Interviewer: Which surface of the target does this binder cover? The target is 4-formylbenzenesulfonate dehydrogenase TsaC1/TsaC2, possibly a single domain of it, and the binder is a nanobody. Residues are numbered sequentially along each chain.
Target sequence: MFDLNGKVALVTGGASGIGLAISKTFARQGAQVHILELNAELAQQVAEEISKEGGKAQAHSVDISKQADVVKVIDAIAAEQQINILVNNAGIAHIGKADTTSESDFDRIYNVNIKGVYNCLFATIPHLKANGGGVILNMASIAATVGIPDRFAYSTAKGAVYSMTLSVARDYLGENIRCNSISPARVHTPFVDGFISKTYPGKEAEMFEKLSKTQPIGRMAKPEEIGALALYLCSDEAGFITGCDYLIDGGFEKLNN
Starting nanobody: EVQLVESGGGLVQPGGSLRLSCAASGFTISSAFMAWFRQAPGKEREFVAESDWDGDTSYGASVVGRFTMSRDDSKNTVYLQMNSLRAEDTAVYYCAAVFFDFDGPPFAYWGQGTLVTVSS

The predicted pose of the binder on its target:
């Protein structure tokens, strides 16, 4: 069950955090994983780790905000393998309100978190159509649907990704293309542990507890839990699911009453 | 743009008191963990005090009972009231705003620091 043998998957931002968990999970289930990352060294390191574990991965250095470069990379992959899955995971954070976000910062968030997803859709969908179908998974956020303070540009971008998911699902329904999104709350990545140890030595347990309590379930998600949901949504077993956003938030959105 | 501006540092005699301020702009202080750190010459940065999202405070062992952190949401400002000051409290004091993002790595913004010197 949840077998991806013979599938070719593109994962943007696939070398760190949630993207890493998705890349590793897909590779363990038999997928050929193409990691699209800005950081070439990190992407290559992750591809080698996956190969060492018996999986199949390739690293591709690309700035997703640059459509011509994205098209070039994706067309080169498609020339050698039939692409089956696109995971749009790459993104960057920003803190600010509408009147305190500079134009240059807004443009930066727009170019990566919105335009970057559009560029990957633009470059990939023609290949999915030519192949007789495929699956698209977009990483949204609870910030797309819940008011989060000081996240103006970030929340705007995640709202756009949420809408793109619906638009793509509707427009390509007749092309055997499914498109869904995942909306996580807090995820316990190694970056969280490293940051807490560096910033709050001796307070690690206290800080971890405070982060855990922000989800009604009483803990942060593990990256592997996000990876497992991504695997299901991209597997043949999820064939009746399209145009859906899947909350995986420990009750954050609906149970903080 | 997120900015933190500390003020209120200076020279004070042992046993004296001083109140530090950190004015925040570009974000709402209740959306971050607001904290004070200090760094004495030749030493590593030391945790002094924090205020979590709910306004609950905690303190480093060397300052508990002597220092009190508070905030004024209307001025978007946090304070550190330092009482019964000792020579070992001499340091540059830094204000920090710590953000724990939902699906990205955590990060912090730091002020430039304000010098507190405790000597007779």
């Amino acid at each position: 069950m949840f077998d991806l043998n013979g599938k070719v998957a593109l994962v943007t931002g696939g070398a760190s955090g949630i993207g890493l968990a998705i890349s590793k999970t897909f590779a363990r289930q038999g997928a050929q994983v193409h990691i699209l990352e800005l950081n070439a060294e990190l992407a290559q390191q992750v591809a080698e780790e996956i190969s060492k574990e018996g999986g199949k991965a390739q690293a591709h250095s690309v700035d997703i905000s640059k459509q011509a470069d994205v098209v070039k990379v994706i067309d080169a992959i498609a020339a050698e393998q039939q692409i089956n899955i696109l995971v749009n995971n790459a993104g960057i954070a920003h803190i600010g309100k509408a009147d305190t976000t500079s134009e240059s910062d807004f443009d930066r968030i727009y170019n990566v978190n919105i335009k970057g997803v559009y560029n990957c859709l633009f470059a990939t969908i023609p290949h999915l159509k030519a192949n007789g179908g495929g699956v698209i998974l977009n990483m949204a956020s609870i910030a797309a649907t819940v008011g989060i303070p000081d996240r103006f540009a970030y929340s705007t971008a995640k709202g756009a990704v949420y809408s793109m998911t619906l638009s793509v699902a509707r427009d390509y329904l007749g092309e055997n293309i499914r498109c869904n999104s995942i909306s996580p709350a807090r995820v316990h990545t190694p970056f969280v542990d490293g940051f807490i140890s560096k910033t709050y030595p001796g307070k690690e347990a206290e800080m971890f507890e405070k982060l855990s309590k922000t989800q009604p379930i009483g803990r942060m998600a593990k990256p592997e839990e996000i990876g497992a949901l991504a695997l299901y949504l991209c597997s043949d077993e999820a064939g009746f699911i399209t145009g859906c956003d899947y909350l995986i938030d420990g009750g954050f959105e609906k149970l903080n009453n | 743009e997120v900015q933190l501006v500390e003020s209120g540092g200076g020279l004070v005699q042992p046993g004296g008191s001083l109140r530090l301020s950190c004015a925040a702009s570009g974000f709402t202080i209740s959306s971050a963990f607001m904290a004070w750190f200090r760094q004495a010459p030749g030493k590593e940065r030391e945790f002094v005090a924090e205020s979590d999202w709910d306004g609950d405070t905690s303190y480093g062992a060397s300052v508990v009972g002597r220092f009190t952190m508070s905030r004024d949401d209307s001025k978007n400002t946090v304070y550190l009231q330092m009482n019964s000051l000792r020579a070992e409290d001499t340091a540059v004091y830094y204000c920090a705003a710590v953000f724990f993002d939902f699906d990205g790595p955590p990060f912090a913004y730091w002020g430039q620091g304000t010098l507190v010197t405790v000597s007779s």

Designer: It covers a greasy groove with charged edges. The target's Phe191, Val192, Phe195 and Ile196 line one side, and Met207 and Leu211 lie nearby. Deeper in are Ile142, Ile148 and Tyr154, with Lys158 close by. Arg151, Arg186 and Lys210 bring positive charge. The binder's third loop, CDR3, fills most of the groove, while CDR1 and CDR2 hold the rim. When we speak of better or worse binding, we mean a computed prediction; the structures are computed too, and nothing here is measured.

Interviewer: Trial 1 makes two neighboring mutations in CDR3, Pro105→Phe and Pro106→Gly. What do the prolines do?

Designer: Both pack on the target's Phe191, and Pro106 also reaches Val192 and Phe195. The double mutant comes out ahead in the prediction and becomes the reference. Phe105 still packs on Phe191, while Gly106 keeps only a slight contact with Phe195. Nearby, the backbone of Gly104 gains a hydrogen bond to Thr189. An aromatic ring plausibly suits the greasy Phe191, but the two changes can't be separated.

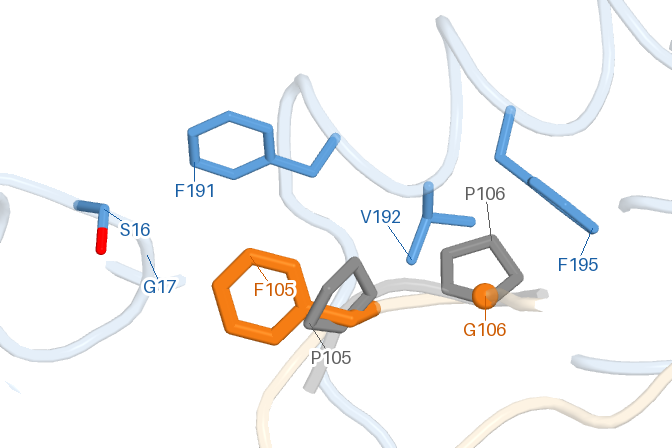
Pro105→Phe and Pro106→Gly, with the old side chains in gray, the new ones in orange and target residues Phe191, Val192 and Phe195 in blue. Each close-up shows one of several predicted models, with close polar atoms joined by dashes; the description keeps to bonds found in a majority of the models.

Interviewer: Trial 2 combines Thr28→Ser in CDR1 with Phe99→Tyr and Asp103→Glu in CDR3. What is there beforehand?

Designer: Thr28 hydrogen-bonds to the target's Lys97, and its backbone bonds to Asp150. Phe99 packs on Ile95. Asp103 packs on Tyr154 and hydrogen-bonds to it. The trio comes out ahead, so all three mutations are carried forward. Ser28 keeps both bonds, Tyr99 adds contact with Arg151, and Glu103 keeps Tyr154 while gaining a salt bridge with Lys158. The likely benefit is the longer acid reaching a positive charge, though no single mutation can claim the result.

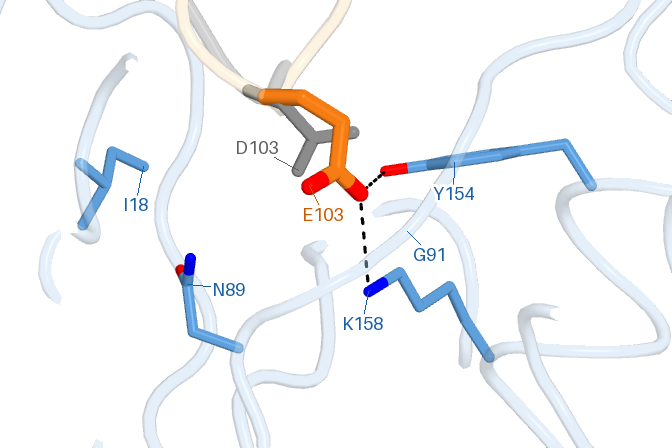
Asp103→Glu beside target residues Tyr154 and Lys158.

Interviewer: Trial 3 is a single mutation near the end of CDR3, Phe107→Leu. What would it disturb?

Designer: Phe107 packs on the target's Ala93 and Ile95. With leucine there, the design falls far behind in the prediction, and the reference stays as it was. Leu107 holds on to Ile95 but loses Ala93. Leucine is just as greasy, so the likely problem is the loss of the broad, flat ring.

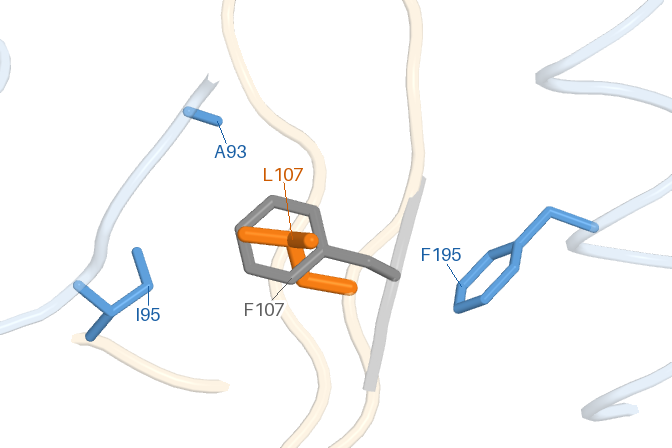
Phe107→Leu beside target residues Ala93 and Ile95.

Interviewer: Trial 4 changes three CDR3 positions: Val98→Asn, Glu103→Asp and Phe105→Pro. What do they touch in the reference?

Designer: Val98 packs on Phe195 and Tyr200. Glu103 holds Tyr154 and Lys158, and Phe105 lies against Ser16, Gly17 and Phe191. Together the mutations come out far behind, and none is kept. Asn98 even gains a hydrogen bond to Tyr200, but Asp103 loses the salt bridge with Lys158, and Pro105 touches only Phe191. Lost charge pairing and lost aromatic surface may both contribute; the trial can't apportion the blame.

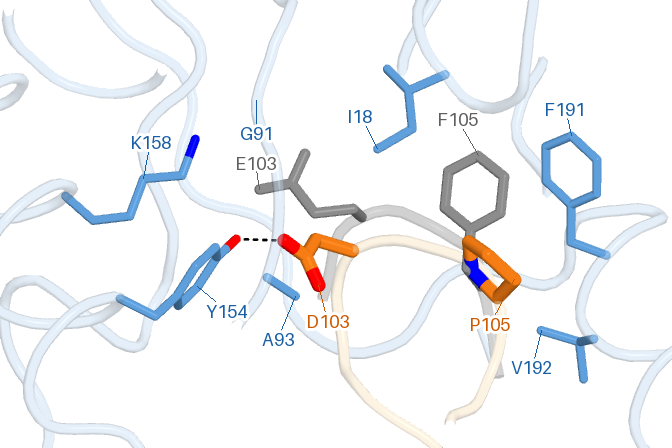
Glu103→Asp and Phe105→Pro near target residues Tyr154, Lys158 and Phe191.

Interviewer: Trial 5 goes to the middle of CDR3 with Phe100→Leu. How busy is that residue?

Designer: Very. Its ring packs on Val192, Phe195, Ile196, Met207 and Leu211, and its backbone hydrogen-bonds to Arg186. The leucine version lands far behind the reference, which stands. Leu100 keeps the backbone bond, Phe195, Ile196 and Leu211, but gives up Val192 and Met207. The smaller side chain probably leaves this greasy pocket underfilled.

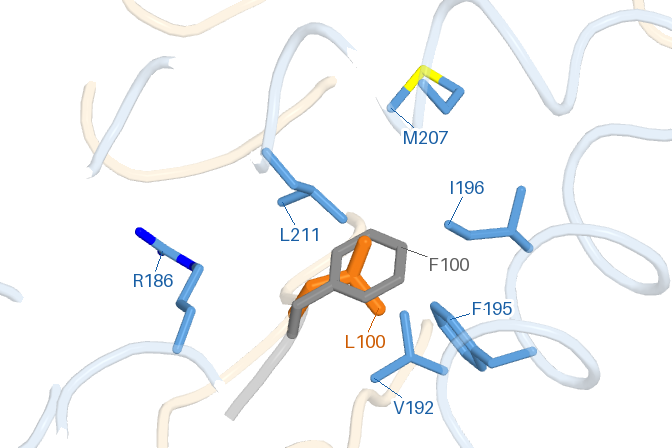
Phe100→Leu among target residues Val192, Phe195, Ile196, Met207 and Leu211.

Interviewer: Trial 6 makes the same kind of swap two residues along, Phe102→Leu. What does Phe102 hold?

Designer: It packs on the target's Ile142, Ile148, Ala185 and Arg186. The mutant comes out behind, though not by the widest margin, and it is dropped. Leu102 keeps Ile142 and Arg186 but misses Ile148 and Ala185. Again, the smaller side chain likely covers too little.

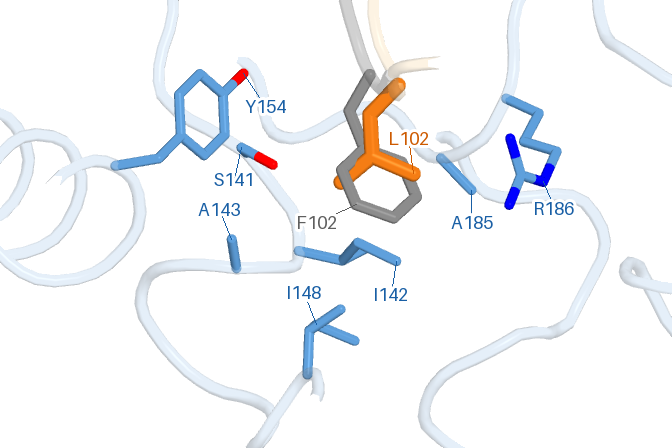
Phe102→Leu near target residues Ile142, Ile148, Ala185 and Arg186.

Interviewer: Trial 7 tries Glu103→Asp again, now with Tyr109→Asn at the end of CDR3. What is at stake?

Designer: Glu103 has its hydrogen bond to Tyr154 and its salt bridge with Lys158, while Tyr109 packs on Ile95. The pair drops far behind in the prediction, leaving the reference unchanged. Asp103 keeps Tyr154 but not the salt bridge, and Asn109 has no steady contact with the target. A shorter acid and a lost aromatic ring are both plausible causes, and they remain entangled.

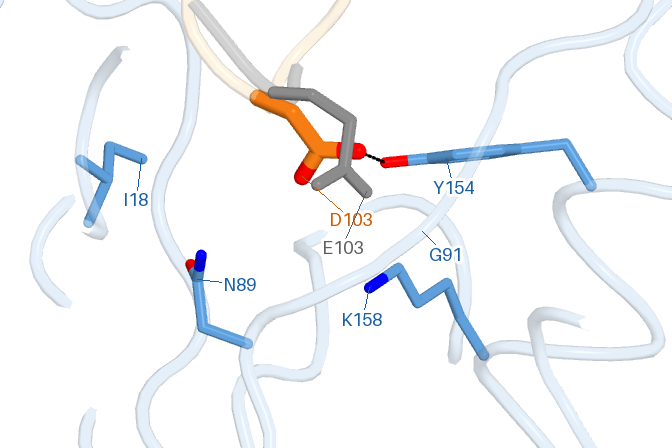
Glu103→Asp beside target residues Tyr154 and Lys158.

Interviewer: Trial 8 pairs Phe27→Val in CDR1 with Phe105→Asn in CDR3. What do those two rings contact?

Designer: Phe27 packs on Asp150, and Phe105 on Ser16, Gly17 and Phe191. This pair comes out behind, so neither mutation is kept. Val27 still packs on Asp150, whereas Asn105 only grazes Phe191 and Val192. A small polar side chain is probably a poor match for that greasy patch, although Phe27→Val may also play a part.

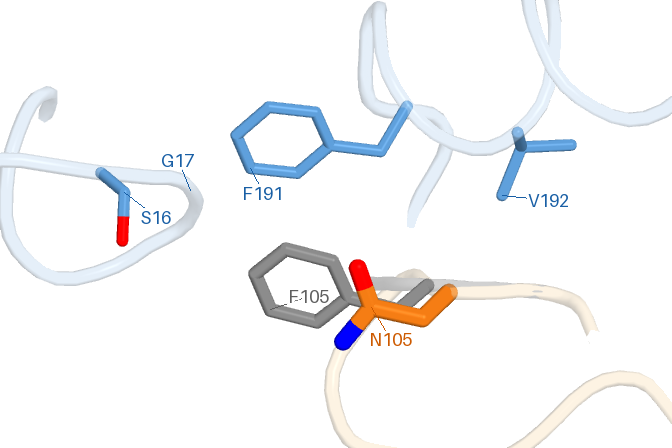
Phe105→Asn near target residues Ser16, Gly17, Phe191 and Val192.

Interviewer: Trial 9 returns to the start of CDR3 with Val98→Met alone. What does the valine do?

Designer: It packs on Phe195 and Tyr200. Methionine puts the design far behind, and the reference holds. Yet Met98 keeps both contacts and adds Thr199. Elsewhere, the backbone of Tyr59 loses its hydrogen bond to Lys203. Perhaps the longer side chain crowds a tight spot, but the contacts alone don't settle it.

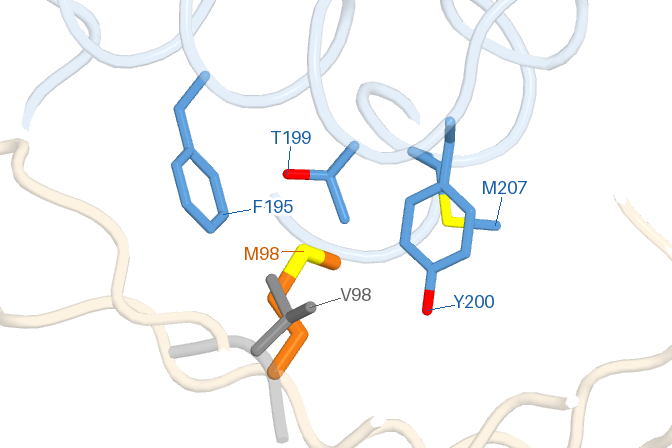
Val98→Met beside target residues Phe195, Thr199 and Tyr200.

Interviewer: Trial 10 spreads across all three loops: Ser31→Val, Asp56→Tyr and Tyr109→Val. What do the originals contribute?

Designer: Ser31 hydrogen-bonds to Asp150 and packs on it and Pro149. Asp56 makes only a slight contact with Lys210, and Tyr109 packs on Ile95. The triple mutant comes out far behind and is set aside. The model can't place it reliably on the target, so there are no new contacts to interpret. Valine can't replace serine's side-chain hydrogen bond, which may matter, but the cause can't be pinned to one position.

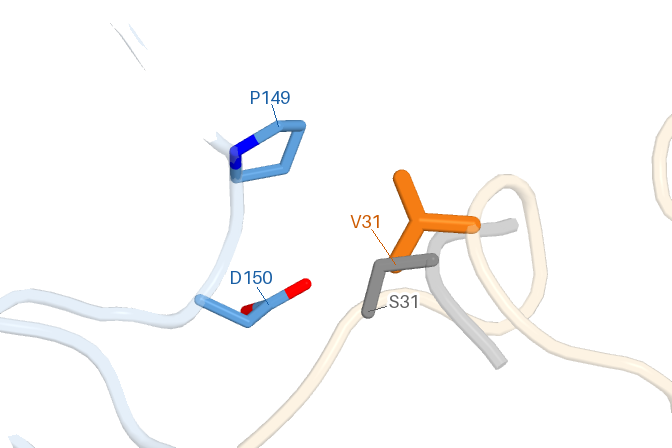
Ser31→Val near target residues Pro149 and Asp150.

Interviewer: Trial 11 shrinks a CDR1 ring, Phe33→Val. What does that ring cover?

Designer: It packs on the target's Met207 and Lys210. This time the prediction comes out level with the reference, which is kept. Val33 retains Met207 but loses Lys210, while Trp53 in CDR2 picks up a contact with Lys210. That compensation may be why the smaller side chain costs so little.

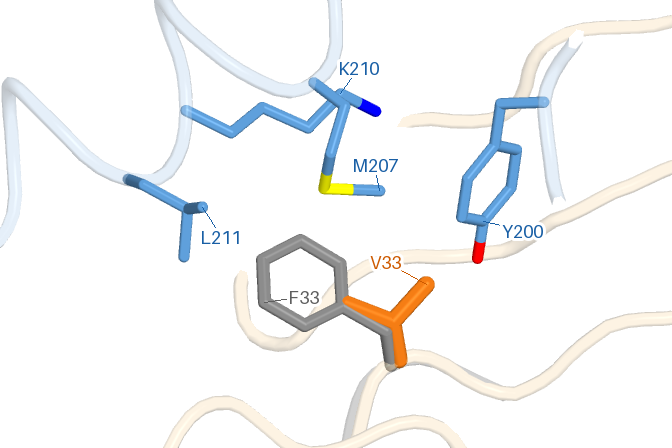
Phe33→Val beside target residues Met207 and Lys210.

Interviewer: Trial 12 replaces a charge in CDR2 with a ring, Asp52→Tyr. Isn't the aspartate paired with something?

Designer: Yes, it forms a salt bridge with the target's Lys210 and packs on it. The tyrosine version comes out ahead in the prediction and becomes the new reference. Tyr52 packs on Met207 as well as Lys210, and Asp56, also in CDR2, now makes the salt bridge with Lys210. So the design probably gains aromatic surface without leaving that positive charge unpaired.

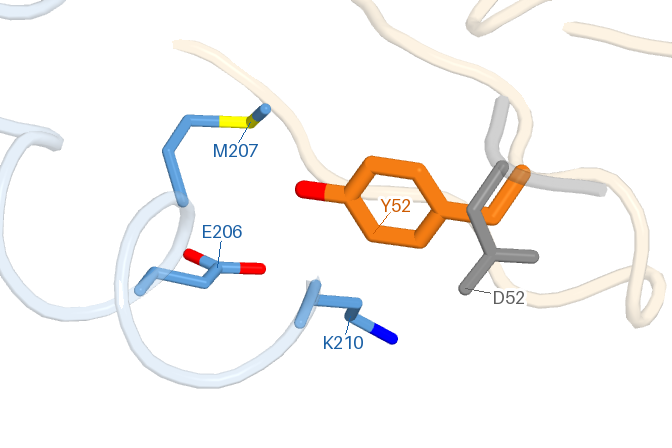
Asp52→Tyr near target residues Met207 and Lys210.

Interviewer: Trial 13 puts a large ring where there is almost no side chain, Ala108→Trp in CDR3. What does the alanine touch?

Designer: Only the edge of Phe195. Tryptophan sends the design far behind, and the reference is unchanged. On paper Trp108 gains plenty: it packs on Phe195 and Thr199 and hydrogen-bonds to Thr199. But Ser31 loses its packing on Asp150, and Glu50 its packing on Met207. The added bulk may disturb the fit elsewhere.

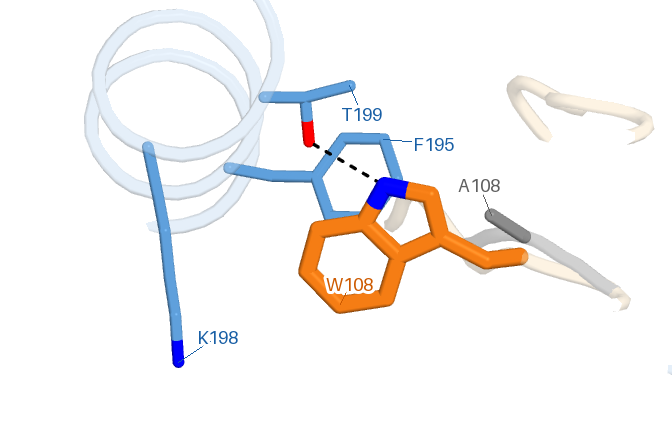
Ala108→Trp beside target residues Phe195 and Thr199.

Interviewer: Trial 14 combines Ser31→Gln in CDR1 with Phe100→Trp in CDR3. Where do they start from?

Designer: Ser31 bonds to and packs on Asp150, and Phe100 sits in its greasy pocket with a backbone hydrogen bond to Arg186. The pair finishes far behind, so both are rejected. Gln31 packs on Pro149 instead of Asp150. Trp100 keeps all the greasy contacts, but its backbone bond moves from Arg186 to Arg151. Tryptophan may be too large for the pocket, though Ser31→Gln could share the blame.

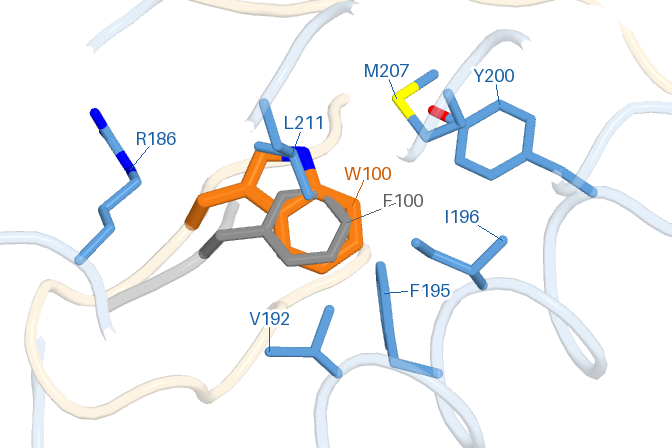
Phe100→Trp among target residues Arg186, Val192, Phe195, Ile196, Met207 and Leu211.

Interviewer: Trial 15 changes two adjacent CDR3 residues, Gly106→Asp and Phe107→Ile. What do they do beforehand?

Designer: Gly106 lightly touches Val192 and Phe195, while Phe107 packs on Ala93 and Ile95. The double mutant comes out far behind, and the reference stays. Asp106 packs on Phe195, and Ile107 only skims Ile95 and Phe195. A charge against a greasy ring and the loss of an aromatic are both likely handicaps, which this trial can't separate.

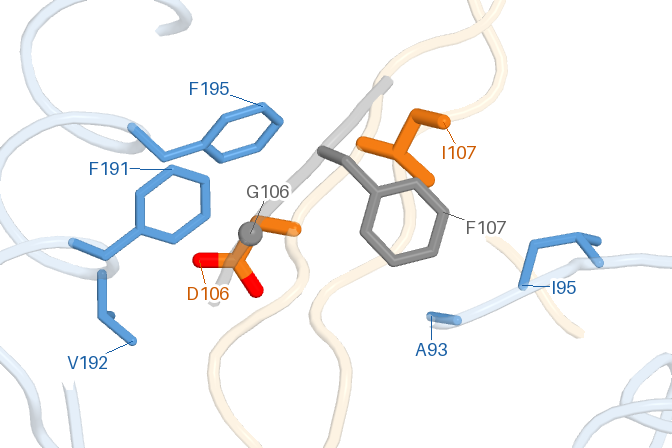
Gly106→Asp and Phe107→Ile near target residues Ala93, Ile95, Val192 and Phe195.

Interviewer: So which design is best overall?

Designer: The one from trial 12, carrying Thr28→Ser, Asp52→Tyr, Phe99→Tyr, Asp103→Glu, Pro105→Phe and Pro106→Gly. It comes out far ahead of the starting design in the prediction, with a confidently modelled interface.
Final nanobody: EVQLVESGGGLVQPGGSLRLSCAASGFSISSAFMAWFRQAPGKEREFVAESYWDGDTSYGASVVGRFTMSRDDSKNTVYLQMNSLRAEDTAVYYCAAVYFDFEGFGFAYWGQGTLVTVSS

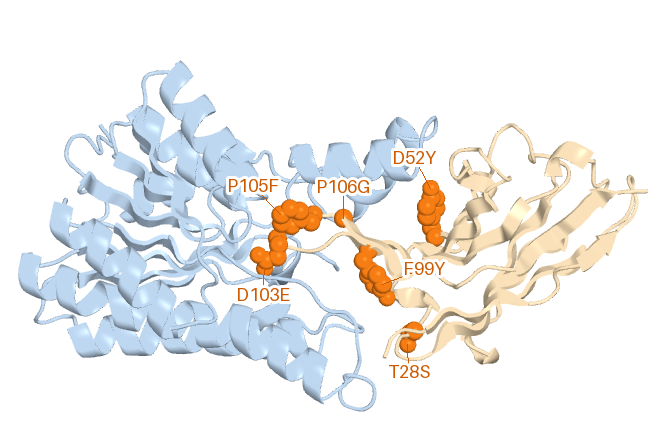
The whole final complex, target in pale blue and binder in pale orange, with the side chains that differ from the start shown as orange spheres.

Interviewer: What does this target want from a binder?

Designer: The predictions favor aromatic side chains along CDR3. Phe100 fills the pocket around Phe195, Met207 and Leu211; leucine alone fares far worse there, and tryptophan does too, though alongside another mutation. Phe102 and Phe107 also lose out when cut to leucine. Phe105 belongs to a favored pair, and its proline and asparagine replacements fare worse, always in company.

Interviewer: And the charges?

Designer: An acid at 103 can hold Tyr154, and glutamate also reaches Lys158. Both returns to aspartate fare far worse, but never alone. In CDR2, Tyr52 covers Met207 and Lys210 while Asp56 supplies the negative charge. Ser31 looks worth keeping for Asp150, and Tyr109 for Ile95, though neither is tested alone.

Interviewer: What should a designer avoid?

Designer: Avoid bulk at 98 and 108, where valine and alanine are favored over methionine and tryptophan. Be wary of a charge at 106, although that evidence is confounded. Position 33 is more forgiving, since phenylalanine and valine come out level. And don't simply count contacts: several mutations gain some and still fall far behind in the prediction.